Side-chain variants of a minibinder against a type I restriction enzyme R subunit

The target was the R subunit of a bacterial type I restriction enzyme, represented by this sequence: MVARNPTRTDFLERFQKLIDGYNNGSQNIEAFFNALMRLAEELSEEEQKAIREGLNEEEKALFDILTKPEPELTEKEIEQVKAVARSLLQTLKDEKLVLDWTKKEQARGAVRQVIEVMLDQGLPDAYDEETFYRKCDGLYRHVFDAYQGGPQGIYEAA

The starting binder had this sequence: MKTIKELVKEEVDETEEEIANTIKMNGGNIEVLESNLISFVIYYSEEAPDRVIKKYEEQLEEQ

Predicted complex (target, then binder):
Amino acid sequence: MVARNPTRTDFLERFQKLIDGYNNGSQNIEAFFNALMRLAEELSEEEQKAIREGLNEEEKALFDILTKPEPELTEKEIEQVKAVARSLLQTLKDEKLVLDWTKKEQARGAVRQVIEVMLDQGLPDAYDEETFYRKCDGLYRHVFDAYQGGPQGIYEAA
Amino acid sequence: MKTIKELVKEEVDETEEEIANTIKMNGGNIEVLESNLISFVIYYSEEAPDRVIKKYEEQLEEQ
């Protein structure tokens, strides 16, 4: 007998409801965490693995810069860095990587500032000050090189 | 030396802080929020008990 799993659309709608309840004050963080755990338990092991390990090509490029060759990270810290990579890329594409941003001093500064702010907020303590700024510089250079034309960057379907 | 109960509470508190920070940091893209938050929760469910036991055992070795 084969049981059917819920659709991804249904899961996202239920997830959105939990987010909305937390954001509007109907649930505190403890209730939200418990509800989120119960929602996640409905996923199959295959679906759970896909969510945890899923980084698209662009996100993985950021992740690799953040984690290689250093620092060595625990499994928990690796999950934190994946989250930073997803969040940073989304914010850059949505807010900062305007057309021709590399030709505009204020736009370049805004990109650098977002990288520094989001890494500071999201990276685990394994990143000491020297490593932190080295990673910021590495990410900035990657973004400058890969996204010169704007948010599509070198990843456009030609 | 911390008890198992104290280490469990610390793990829960840390995970809740990470969840709150993720919501604050992301703001707007529901699919990114899903990926990040579900990943944290799955990781917590699978690994937190073993991490707590490991931390407790490390305390014993430091004596």

All structures and binding outcomes described here were predicted by computation rather than measured.

The first variant combined V32->T and E46->I in the binder's second helix. V32 had rested against target R86 and Q90, and E46 had formed a salt bridge with target R52. The variant's predicted binding was weaker than that of the starting design, which was retained. No reliable complex emerged, so lost packing and a lost charge pair were only possible explanations.

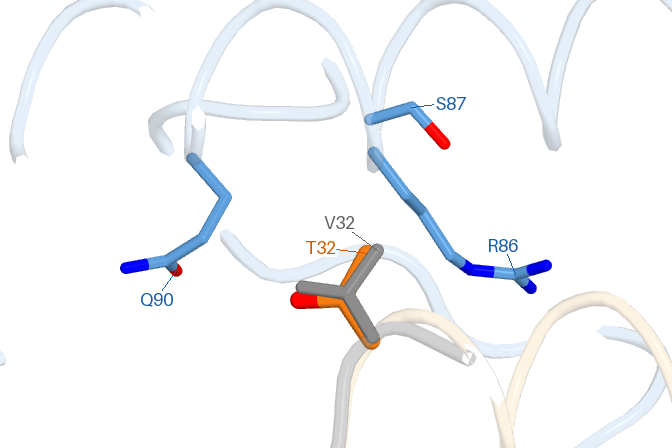
The V32->T swap is shown near target R86, S87 and Q90, with the old side chain gray, the new one orange and the target's residues blue. In every panel, a dashed line is a polar contact in that particular model; some don't hold up in repeat predictions, and the text doesn't count them.

The swaps L33->W and N36->Y put aromatic rings into the same helix. L33 had touched target F15 and I19, while N36 had hydrogen-bonded to target R86, S87 and the backbone of A83. Computed against the starting design, the outcome was strongly negative for binding. The binder could not be placed with confidence. Crowding or lost hydrogen bonds may have been responsible.

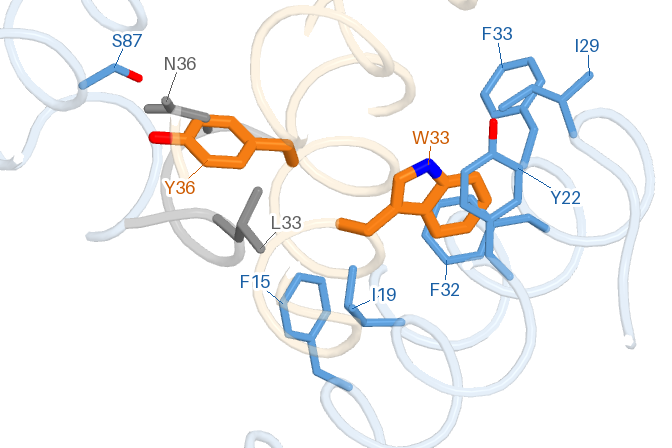
N36->Y and L33->W are overlaid on the earlier design's pose, with target residues including F15, I19, F32 and S87.

In the loop between the binder's helices, N26->G removed a side chain that had hydrogen-bonded to target S87. The predicted result was essentially no change in binding, and the swap was not kept. Glycine made no lasting contact, but binder M25 now touched target S87. The hydrogen bond apparently mattered little, or the new packing made up for it.

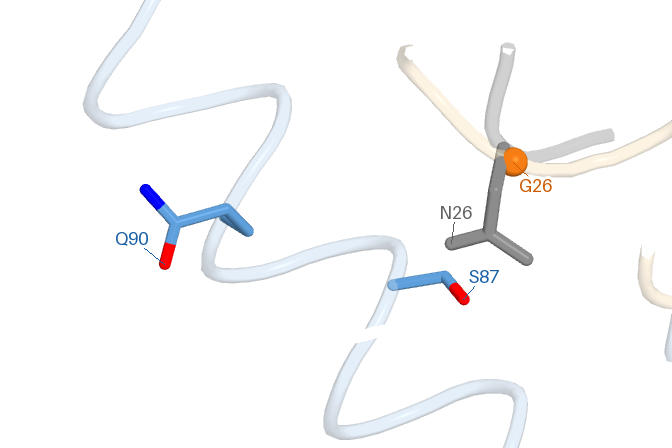
N26->G is shown with target S87 and Q90.

The swap I38->L altered a second-helix residue lying among target F11, F15, L36, A40 and I51. The takeaway from the prediction was that binding improved, and this became the best design so far. Leucine kept those neighbours except F15, while binder V12 gained contact with target F33 and binder I42 with target I51. Leucine branches farther from the backbone and favors helices, which may have let the binder settle better against this hydrophobic surface.

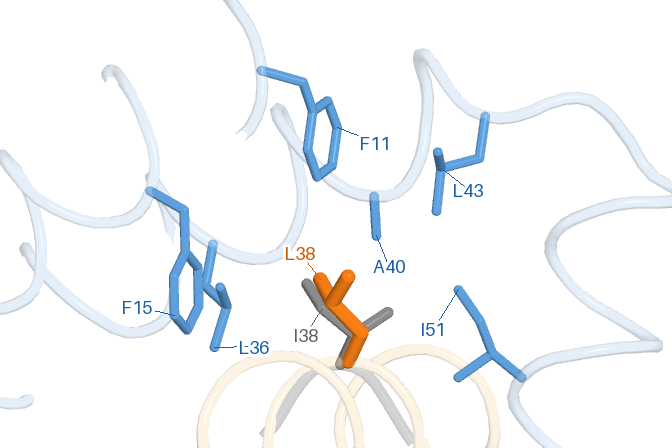
I38->L is shown among target F11, F15, L36, A40, L43 and I51.

With L38 in place, M25->K was paired with N36->A. M25, in the first helix, had contacted target V84, M118 and Q121, and N36 had made its hydrogen bonds to target A83, R86 and S87. Predicted engagement of the target waned sharply, and the pair was dropped. No dependable pose was found. A charge in largely nonpolar surroundings could have been costly, as could alanine's lack of side-chain hydrogen bonds.

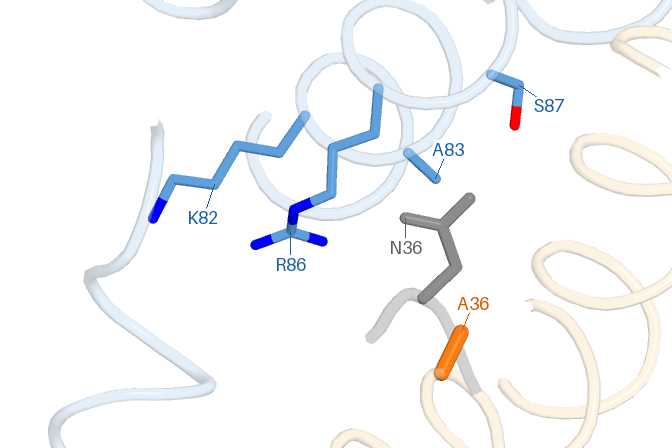
N36->A is overlaid on the earlier design's pose beside target K82, A83, R86 and S87.

The swap V41->I added a carbon to a second-helix residue nestled against target F33, L36 and M37. According to the structural model, it greatly decreased binding relative to the best design so far. Isoleucine touched the same residues, so the contacts did not explain the loss. The site may have been too tight for the larger side chain.

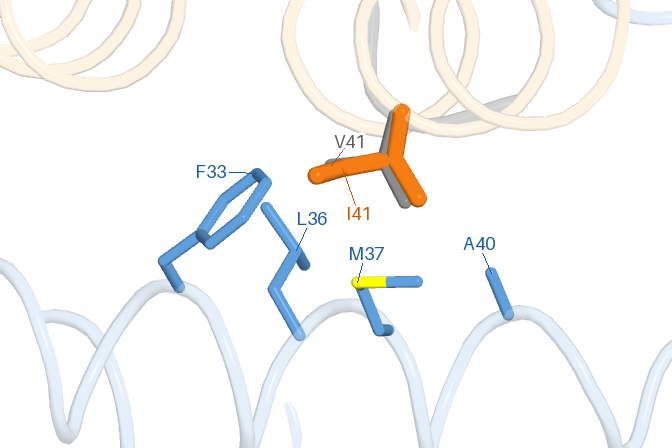
V41->I is shown with target F33, L36, M37 and A40.

Next, L33->I reshaped the binder side chain lying against target F15 and I19. This variant's binding was predicted to be far weaker than that of the best design so far, and its placement on the target was uncertain. Because the two residues are equal in size and similarly hydrophobic, branching next to the backbone was the likely difficulty.

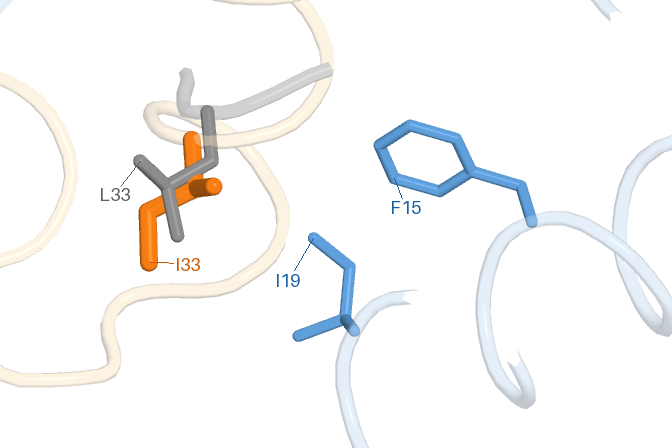
L33->I is shown beside target F15 and I19.

The same leucine was replaced in a variant joining L33->Y to E34->D. Binder E34 had formed a salt bridge with target R8 and, like L33, touched target F15. Against the best design so far, the computed outcome was heavily negative for binding. No trustworthy complex resulted. Tyrosine may have fitted the leucine site poorly, although aspartate's shorter reach could also have contributed.

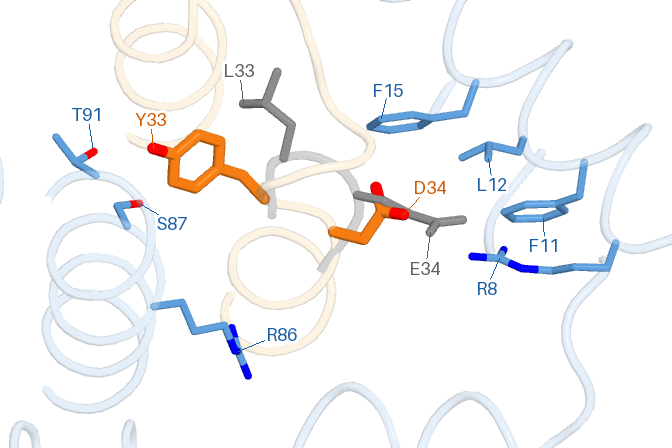
E34->D and L33->Y are overlaid on the earlier design's pose, with target residues including R8, F11, F15 and R86.

The swaps I23->G and I42->T changed an isoleucine in each binder helix. I23 had leaned on target Y22 and F32, and I42 on target Q48, I51 and R52. The predicted outcome was a steep decline in binding, with no well-defined pose. Both swaps removed nonpolar surface, and glycine may also have loosened the first helix.

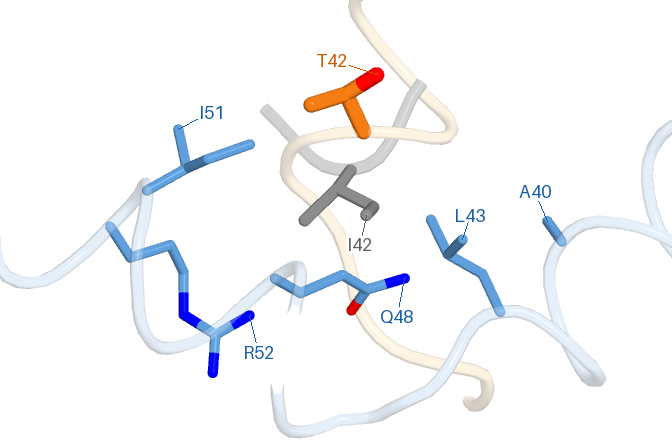
I42->T is shown with target A40, L43, Q48, I51 and R52.

Another variant carried N21->S and V32->E. N21, in the first helix, had hydrogen-bonded to the backbone of target Q121, while V32 had touched target R86, S87 and Q90. In short, predicted binding deteriorated greatly. The new contacts could not be established. Although glutamate might have paired with target R86, a compact nonpolar residue perhaps suited the site better, and the serine's effect could not be separated.

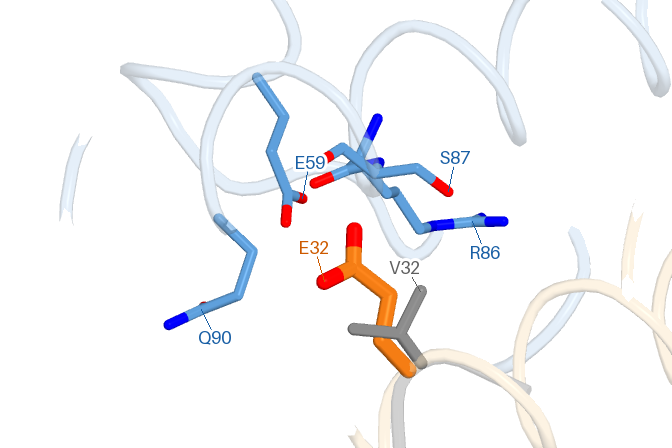
V32->E is shown with target E59, R86, S87 and Q90.

The swaps E14->I and N21->M made the first helix more hydrophobic, replacing the partners of target K76 (a salt bridge) and target Q121 (a backbone hydrogen bond). Modelled engagement of the target fell far below that of the best design so far. No credible pose was obtained. Neither new side chain could reproduce those polar interactions, but whether that caused the loss was unclear.

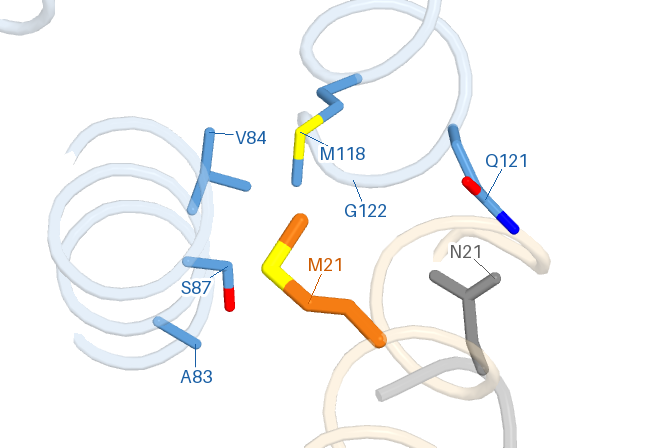
N21->M is overlaid on the earlier design's pose, with target residues including V84, M118 and Q121.

K24->L was then combined with E46->Y. Binder K24, in the first helix, had only grazed target Q121, whereas E46 had paired with target R52. The model indicated that the swaps greatly decreased binding, and it left the complex unresolved. Both variants lacking E46 had thus fared poorly, suggesting a useful salt bridge, although each carried another swap.

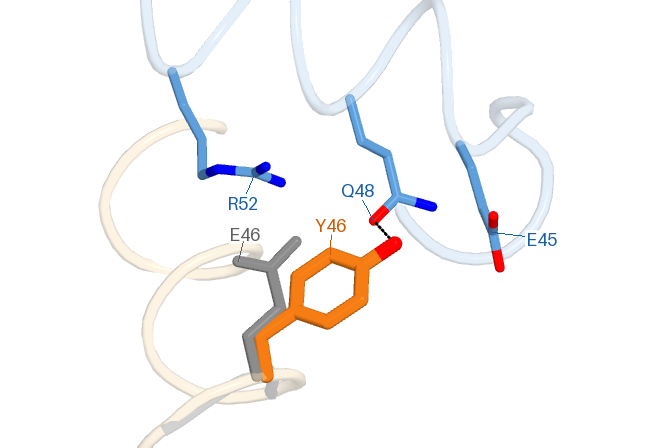
E46->Y is shown with target E45, Q48 and R52.

The swaps F40->M and Y43->Q exchanged second-helix rings for flexible side chains. F40 had lain against target E79, Q80 and A83. Y43 had contacted target R52, E75, K76 and E79 and hydrogen-bonded to the K76 backbone. This variant's predicted binding was stronger than that of the best design so far, and both swaps were carried forward with L38.

M40 only brushed target A83, and Q43 touched target R52 and E79. Elsewhere, binder E31 reached target L12, and binder N26 lost its hydrogen bond to target S87. The sparser local contacts did not explain the gain, though removing bulk from beside this polar stretch of the target may have eased the overall fit.

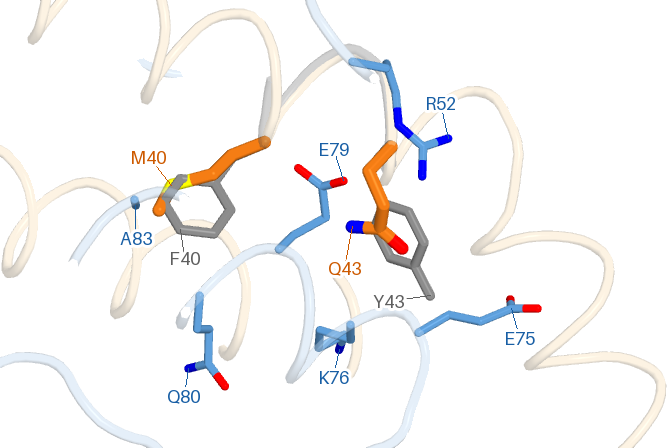
Y43->Q and F40->M are shown with target R52, E75, K76, E79, Q80 and A83.

Together, E34->V and S35->E moved a negative charge along the second helix. E34 had paired with target R8 and touched target F11, L12 and F15, while S35 had rested on target R86. Computed against the best design so far, the outcome was about flat for binding, and neither swap was kept. V34 retained only F15, and E35 formed a salt bridge with R86 but lay near the like charge of target E59. Binder I30 and L33 lost contact with target L12 and F15, respectively, while binder I19 reached target L36. Gains and losses plausibly cancelled.

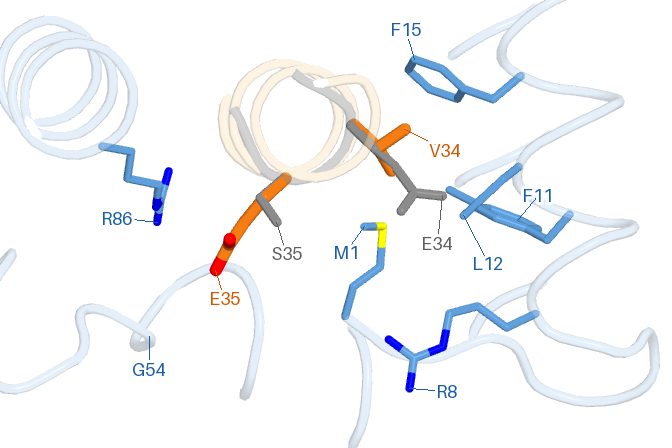
E34->V and S35->E are shown with target residues including R8, F11, L12, F15 and R86.

The swap Q43->G deleted the binder side chain touching target R52 and E79. The predicted outcome was no appreciable change in binding, and glutamine stayed. Glycine scarcely reached R52, binder M25 gained contact with target A83, and binder E18 lost its hydrogen bond to target Q80. The glutamine side chain therefore seemed to contribute little.

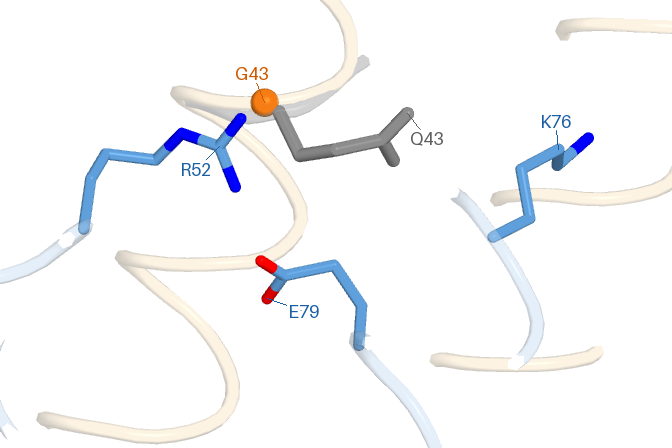
Q43->G is shown with target R52, K76 and E79.

E11->D was tried with L37->K. In the first helix, E11 had formed a salt bridge with target K76, and in the second, L37 had sat among target F15, F32 and L36. The upshot was that predicted binding deteriorated severely. The binder had no reliable placement. Burying lysine in a hydrophobic patch was the likelier cause, although the shorter acid was not tested alone.

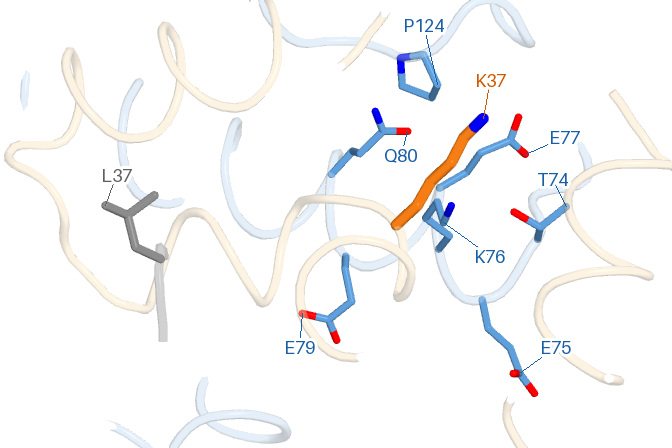
L37->K is overlaid on the earlier design's pose, with target residues including E75, K76, E79 and Q80.

The swaps L33->V and Q43->R changed the binder leucine against target F15 and I19 and the glutamine against target R52 and E79. Predicted engagement of the target waned greatly. V33 touched only F15, and R43 lay against target K76 and E79 without a salt bridge. Binder E11 and N21 lost their polar links to target K76 and Q121, while binder N26 and I30 gained contacts with target S87 and I19. Valine's short, branched shape probably hurt, echoing L33->I, though arginine near a lysine may have added to the cost.

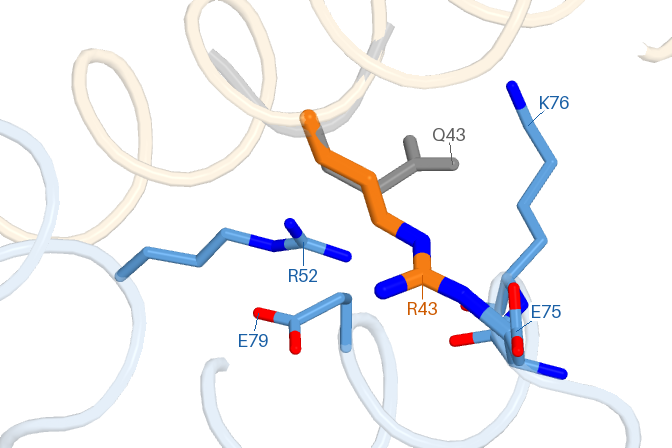
Q43->R is shown with target R52, E75, K76 and E79.

The swaps E18->L and E47->K removed an acid from each binder helix. E18 had touched and hydrogen-bonded to target Q80. E47 had formed a salt bridge with target R52 while lying against the like-charged target E75. According to the structural model, the pair increased binding over the best design so far, and both were kept.

L18 rested on target Q80, and K47 on target E75. Binder E14, M40 and E46 gained packing against target K76, E79 and R52, respectively, while binder I19, N21 and M25 lost their interactions with target I29, Q121 and M118. Relief of repulsion near E75 and nonpolar packing by leucine were both plausible contributors, but neither was isolated.

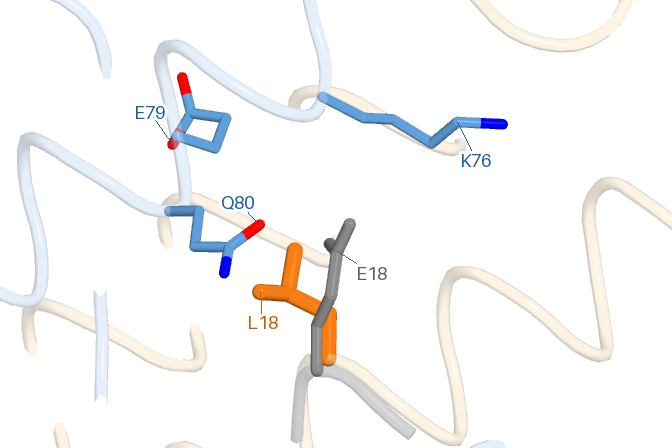
E18->L is shown with target K76, E79 and Q80.

The best design overall carried E18->L, I38->L, F40->M, Y43->Q and E47->K and was predicted to bind far better than the start. Its sequence was: MKTIKELVKEEVDETEELIANTIKMNGGNIEVLESNLLSMVIQYSEKAPDRVIKKYEEQLEEQ

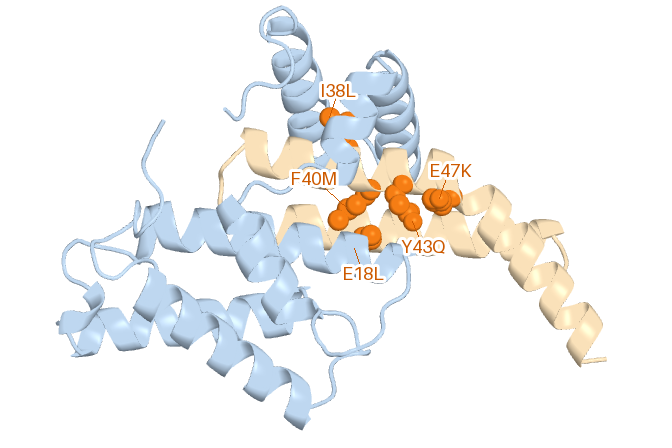
The whole final complex is shown with the target pale blue, the binder pale orange and the side chains that differ from the start as orange spheres.

Taken together, the predictions favored a closely fitted hydrophobic face on the binder's second helix, set against target F11, F15, I19, F32, F33 and L36. The clearest preferences, each isolated by a single swap, were leucine over isoleucine at binder positions 33 and 38 and valine over isoleucine at 41. Paired swaps gave less certain support for nonpolar residues at 23, 25, 32, 37 and 42, for asparagine at 36 to hydrogen-bond with target A83, R86 and S87, and for glutamate at 46 opposite target R52.

Along the target's polar stretch from E75 to Q80, the predictions favored binder M40 with Q43 over the aromatic pair, and L18 with K47 over the glutamates. Binder positions 26 and 43 tolerated glycine, and 34 and 35 tolerated a joint change. The predictions argued against reshaping binder L33 or enlarging V41 and, more tentatively, against replacing N36, trimming the hydrophobic contacts at 23 and 42, or placing charges at 25, 32 or 37.